Target, a secretion system C-terminal sorting domain-containing protein from unclassified Bacteroidota (possibly a single domain of it): MKYKGNILVRQKLIALDVFPNPATTQVSFVLPEHQANTGHQALLRIFDLSGKQMAQIQVRDGKAVWNCGTIKPGLYVYSTALNGQKITGKIVVKQ

Starting nanobody: QVQLVESGGGLVQPGRSLRLSCAASGYTISTSYMAWYRQAPGKQRELVASITDDGDTYYADSVKGRFTISRDNGKNTVYLQMNSLKPEDTAVYYCNVDFGDYWGQGTQVTVSS

A model of the two together, with the target as the first chain:
Amino acid sequence: MKYKGNILVRQKLIALDVFPNPATTQVSFVLPEHQANTGHQALLRIFDLSGKQMAQIQVRDGKAVWNCGTIKPGLYVYSTALNGQKITGKIVVKQ
Amino acid sequence: QVQLVESGGGLVQPGRSLRLSCAASGYTISTSYMAWYRQAPGKQRELVASITDDGDTYYADSVKGRFTISRDNGKNTVYLQMNSLKPEDTAVYYCNVDFGDYWGQGTQVTVSS
């Protein structure tokens, strides 16, 4: 048996569902189904482009919610670490 | 291991230009928010410029129109082009990933006649 597996097992890219985007009142962050039931806990942070932190939210049971109804319209960045993998992305807040 | 290595600093006269580079290793920056900060002696570290993964930029008022942040994801590198340098730009410049997650060692920029 030449290989017990492939030469390199690639780290699986974690797909974080973020909706709605653009957002008016809130944004939901949801882990894929098979990862959402692990009891995994993570911290999700929201920033504006100047680096100012707008929110810090605990991801619980694969979910987090950002209430953005009073946030100035504009572009924001979320950042979290899941299973050692950094995940970032953009959120557009509109009225 | 994540490493960010800044280069391109130096001593230059007012009105001249420098280009800083920040090369990342052990981390792929293509999906990251990248930023340049600076810290002058006796002052707090301040944001200079930032760029999102798809190219939206922000600049501090003190550098707007003179500095340009850019990224080359193929080289895993972020740049800061600094034109029309002033003595007030004298500082150590730091590369930063994802809102403080990783920092470089810094590169000194000194603007003096």

The site spans strand residues Phe47, Leu75, Val77, Lys86 and Thr88 to Lys90 of the target, plus its loop from Asp48 to Gly51. Both chains are numbered sequentially, with no antibody numbering scheme. All structures and binding effects here are predicted by computer, and none is an experimental result.

Every swap is in the nanobody. Each variant is built from and compared with the template, the best design so far.

Q: Phe99 in CDR3 rests against the target's Phe47, Gly51 and Val77. What follows from changing phenylalanine 99 to isoleucine?

A: The modelled interface deteriorates sharply, and no reliable pose emerges. A shorter, branched side chain probably cannot cover this patch as a flat ring does.

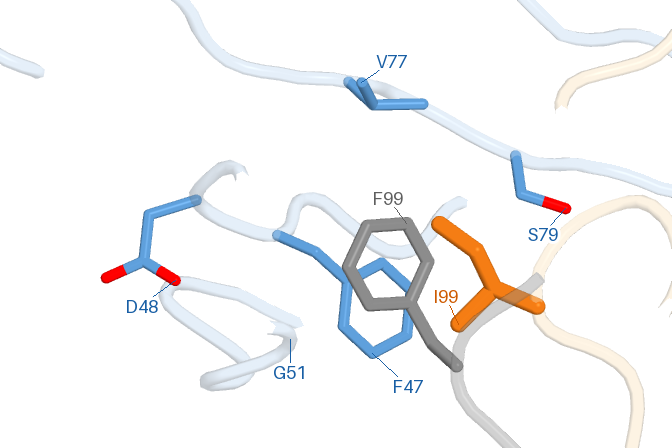
Phenylalanine 99 to isoleucine near target Phe47, Gly51 and Val77, with the old side chain gray, the new one orange and target residues blue. Each close-up shows one of several predicted models, with close polar atoms joined by dashes; the text counts only contacts that most of the models share.

Q: Thr31 in CDR1 makes a backbone hydrogen bond to target Thr88. Tyr33 lies against target Leu49 and hydrogen-bonds to its backbone, while Asp53 in CDR2 has no stable partner. What about threonine 31 to isoleucine, tyrosine 33 to tryptophan and aspartate 53 to serine?

A: The modelled interface improves, and this becomes the template. Both hydrogen bonds persist, Trp33 packs against target Gly51, and Ser53 has no stable partner either. Thr52 loses its contact with target Lys90. The larger ring may fit the loop better, but no single swap can be credited.

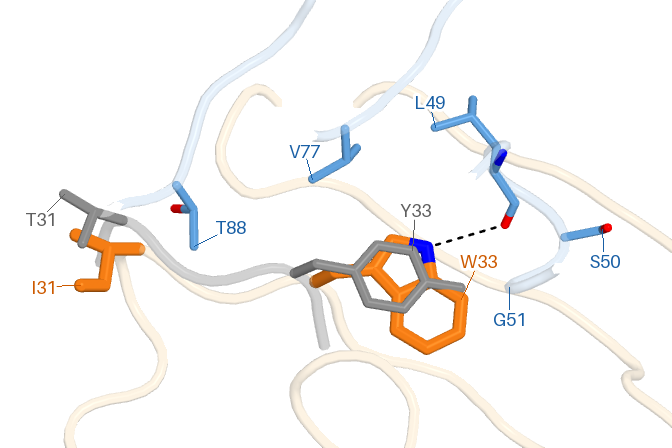
Tyrosine 33 to tryptophan and threonine 31 to isoleucine, with target Leu49, Gly51 and Thr88.

Q: Phe99 still covers target Phe47, Gly51 and Val77. How does phenylalanine 99 to tyrosine fare?

A: It is far inferior by the score, with no dependable placement. The ring is retained, so the likely problem is a hydroxyl that lacks room or a partner in this nonpolar patch.

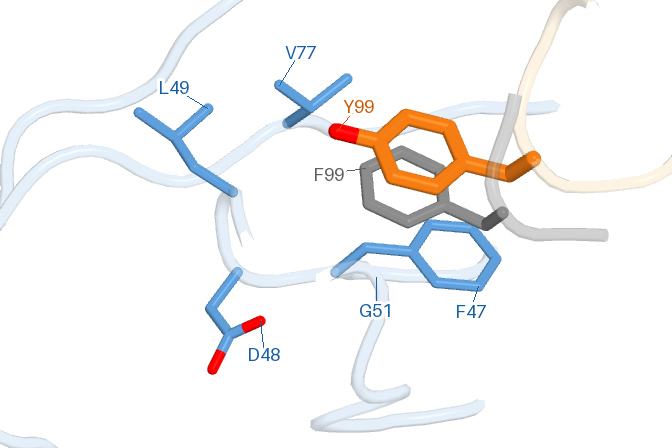
Phenylalanine 99 to tyrosine beside target Phe47, Gly51 and Val77.

Q: In CDR2, Ser50 hydrogen-bonds to the backbone of target Leu49. Asp56 touches target Leu75 and forms a salt bridge with Lys90, and Tyr58 leans on target Leu49 and Ser50. What comes of serine 50 to isoleucine, aspartate 56 to leucine and tyrosine 58 to phenylalanine?

A: The modelled interface deteriorates severely, leaving the pose uncertain. Losing both a hydrogen-bonding hydroxyl and a paired charge could explain this, though the effects cannot be separated.

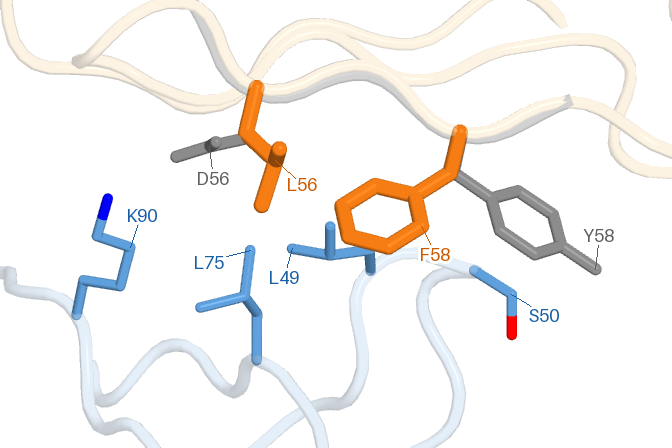
Tyrosine 58 to phenylalanine and aspartate 56 to leucine, overlaid on the template's pose, with target Leu49, Ser50, Leu75 and Lys90.

Q: Asp98 in CDR3 pairs with target Lys86, next to Phe99 on its nonpolar patch. What is the effect of aspartate 98 to glutamate with phenylalanine 99 to methionine?

A: This variant is much inferior by the score and has no convincing pose. Glutamate preserves the charge, so the missing ring is the likelier cause, although the longer acid may contribute.

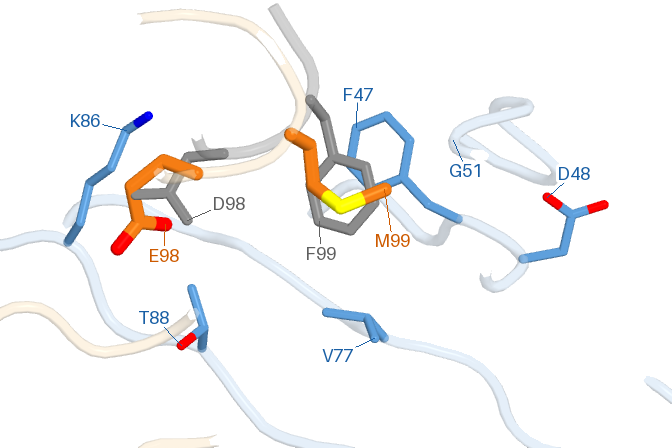
Phenylalanine 99 to methionine and aspartate 98 to glutamate, with target Phe47, Val77 and Lys86.

Q: The nanobody's Ser50 and Phe99 meet the target loop at Leu49 and Gly51, respectively. What happens with serine 50 to leucine and phenylalanine 99 to threonine?

A: The modelled interface deteriorates greatly, and the nanobody cannot be placed with confidence. Leucine's side chain offers no hydrogen bond, and threonine is probably too small and polar to replace the ring.

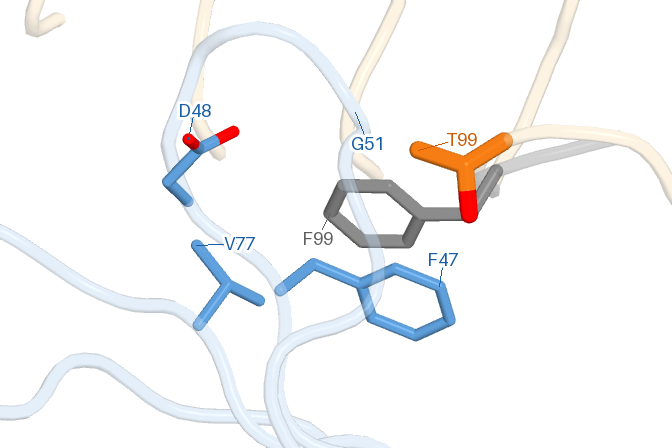
Phenylalanine 99 to threonine, superimposed on the template's pose, near target Phe47, Gly51 and Val77.

Q: Tyr58 lies across target Leu49 and Ser50. What does tyrosine 58 to serine do?

A: By the score it is far inferior, and no trustworthy pose remains. Serine retains a hydroxyl but little packing surface, which suggests that the ring supplies the useful contact.

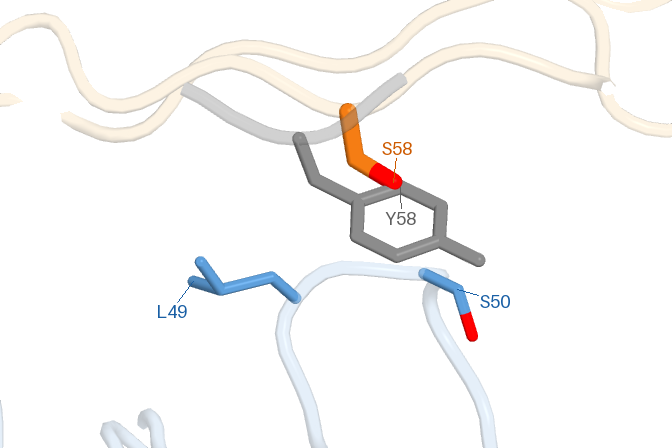
Tyrosine 58 to serine next to target Leu49 and Ser50.

Q: The nanobody's Ser50 and Tyr58 both contact target Leu49. How about serine 50 to glycine with tyrosine 58 to histidine?

A: Here the modelled interface deteriorates markedly, with no clear binding position. Glycine removes the hydroxyl, and histidine brings a smaller, more polar ring. Either could be responsible.

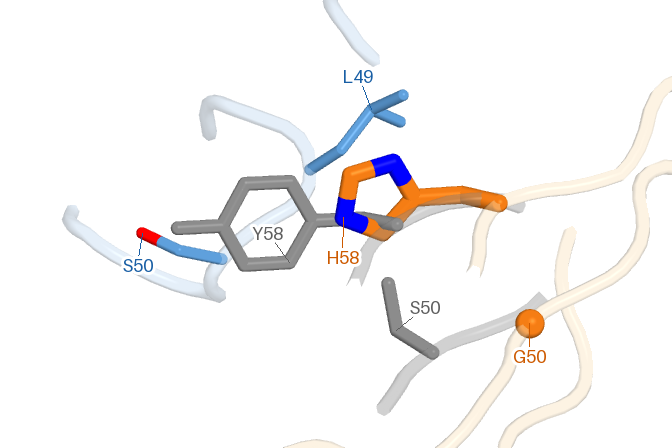
Tyrosine 58 to histidine and serine 50 to glycine, with target Leu49 and Ser50.

Q: Asp54 in CDR2 forms a salt bridge with target Lys90. Where does aspartate 54 to histidine lead?

A: The modelled interface holds about level, and the template stays. His54 packs against the lysine instead. That contact may compensate, or Asp56 may provide enough charge pairing alone.

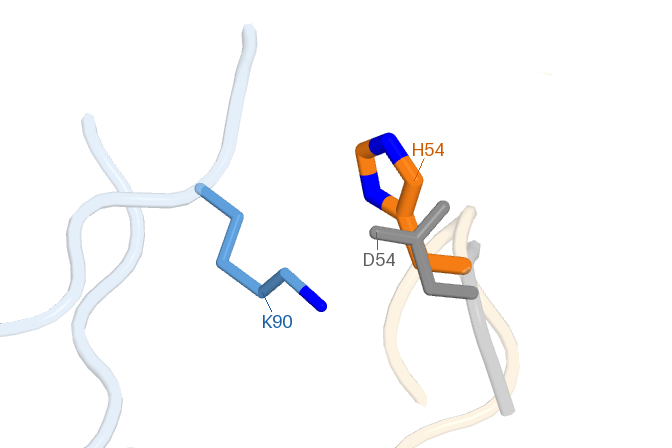
Aspartate 54 to histidine beside target Lys90.

Q: Ser50 bonds to the backbone of target Leu49, and Phe99 packs on target Phe47, Gly51 and Val77. What results from serine 50 to glycine plus phenylalanine 99 to leucine?

A: The pair is greatly inferior by the score and yields no credible pose. Leucine may be hydrophobic in the wrong shape, but the lost serine hydroxyl clouds that reading.

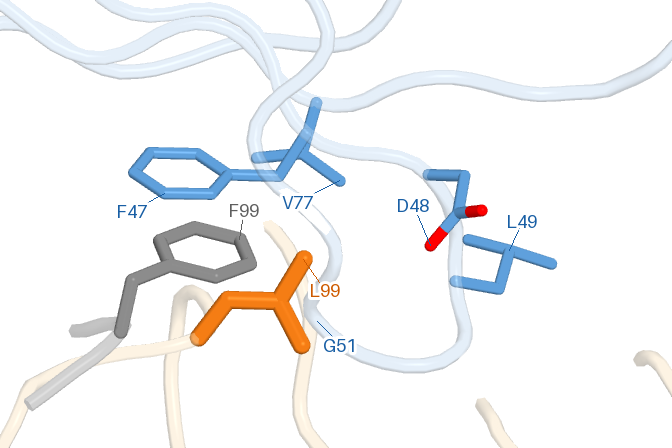
Phenylalanine 99 to leucine near target Phe47, Gly51 and Val77.

Q: Ile31 has a backbone hydrogen bond to target Thr88. Trp33 bonds to the backbone of target Leu49 and touches Gly51. What of isoleucine 31 to aspartate and tryptophan 33 to phenylalanine?

A: The variant is roughly equal by the score, so the template is retained. Asp31 keeps the backbone bond, which needs no particular side chain. Phe33 gives up its hydrogen bond but packs against target Leu49 and Val77, perhaps an even trade.

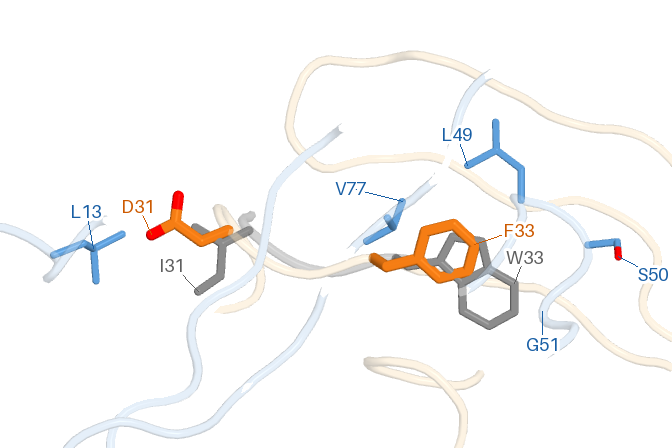
Tryptophan 33 to phenylalanine and isoleucine 31 to aspartate, with target Leu49, Gly51 and Val77.

Q: Tyr27 in CDR1 only grazes target Lys86, while Tyr58 rests on target Leu49 and Ser50. What follows from tyrosine 27 to glutamate and tyrosine 58 to phenylalanine?

A: The modelled interface improves, and both swaps enter the template. Phe58 keeps the same partners, suggesting that the hydroxyl is dispensable, and Glu27 makes no lasting contact. The pose shifts: Ser32 gains a hydrogen bond to target Thr88, while Asp101 loses its salt bridges to target Arg45 and Lys86. These contacts do not clearly explain the gain.

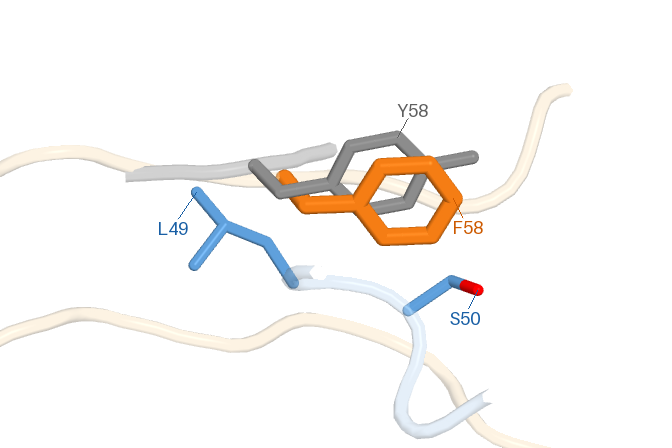
Tyrosine 58 to phenylalanine against target Leu49 and Ser50.

Q: Ser32 in CDR1 now touches and hydrogen-bonds to target Thr88. How does serine 32 to leucine compare?

A: It is superior by the score and becomes the template. Leu32 packs against target Val77, Thr88, Gly89 and Lys90, although Thr52 loses contact with target Leu49. Broader nonpolar coverage of the strands apparently outweighs the lost hydrogen bond.

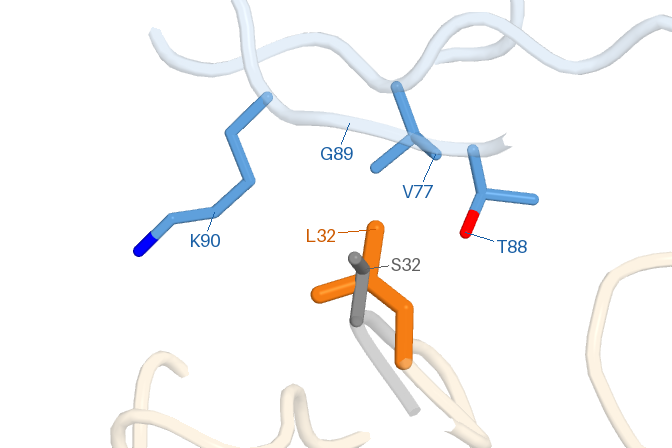
Serine 32 to leucine among target Val77, Thr88, Gly89 and Lys90.

Q: Leu32 covers that strand patch, Ser53 has no regular partner, and Phe58 meets target Leu49 and Ser50. What happens with leucine 32 to aspartate, serine 53 to aspartate and phenylalanine 58 to leucine?

A: The modelled interface deteriorates substantially. The pose moves, and Asp32 contacts only target Thr88, with a hydrogen bond. Asp53 gains a salt bridge to target Lys90 as Asp56 loses its own, and Leu58 keeps the ring's partners. Reduced nonpolar packing is a plausible cause.

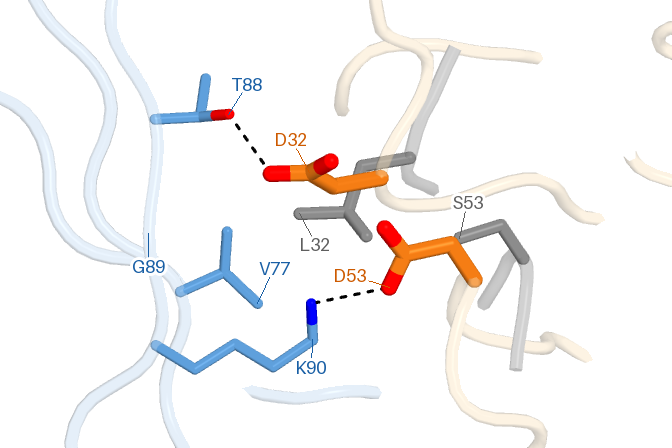
Leucine 32 to aspartate and serine 53 to aspartate, with target Val77, Thr88, Gly89 and Lys90.

Q: With Phe58 lying on target Leu49 and Ser50, what does phenylalanine 58 to methionine bring?

A: The result is inferior by the score. Met58 reaches the same residues, and Asp54 adds packing against target Lys90. A flexible chain probably fits this loop less well than a rigid ring.

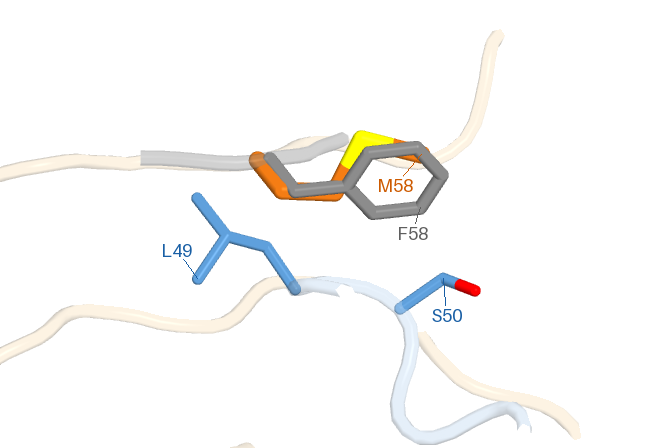
Phenylalanine 58 to methionine beside target Leu49 and Ser50.

Q: Ser50 bonds to the backbone of target Leu49, Thr52 brushes target Leu49 and Leu75, and Asp54 pairs with target Lys90. What about serine 50 to arginine, threonine 52 to tyrosine and aspartate 54 to tyrosine?

A: The modelled interface deteriorates heavily, and no firm pose is found. Three larger side chains may crowd CDR2 against the target, but their individual effects are unknown.

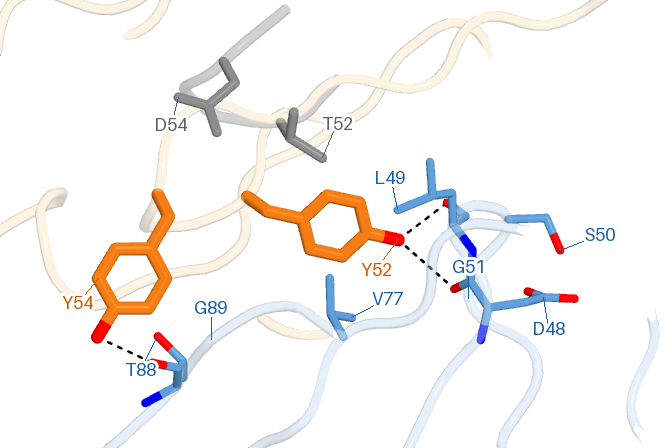
Threonine 52 to tyrosine and aspartate 54 to tyrosine, near target Leu49, Val77 and Thr88.

The best design overall carries Glu27, Ile31, Leu32, Trp33, Ser53 and Phe58. It is far superior to the start by the score, and its interface is confidently predicted.

Final nanobody: QVQLVESGGGLVQPGRSLRLSCAASGETISILWMAWYRQAPGKQRELVASITSDGDTFYADSVKGRFTISRDNGKNTVYLQMNSLKPEDTAVYYCNVDFGDYWGQGTQVTVSS

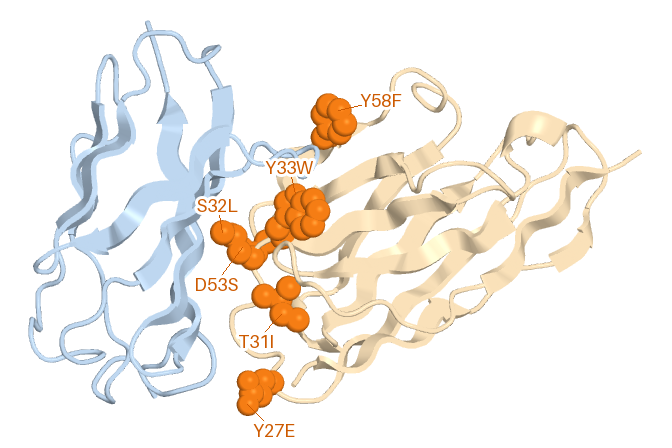
The final complex, with the target pale blue, the nanobody pale orange and side chains that differ from the start as orange spheres.

The predictions favor a binder with phenylalanine at 99 over target Phe47, Gly51 and Val77, and leucine at 32 across target Val77 and Thr88 to Lys90. Around target Leu49, they favor aromatic rings at 33 and 58, with either tryptophan or phenylalanine serving at 33. They also support keeping Ser50 for its hydrogen bond to the target backbone, although it is never swapped alone. At the edges, Asp54 and Asp56 pair with target Lys90 and Asp98 with target Lys86. Position 54 tolerates histidine, and position 31 appears permissive.

The changes to avoid are replacing Phe99, even with tyrosine, and removing the ring at 58. Less certainly, the predictions also disfavor a charge at 32 and several bulky additions to CDR2 at once.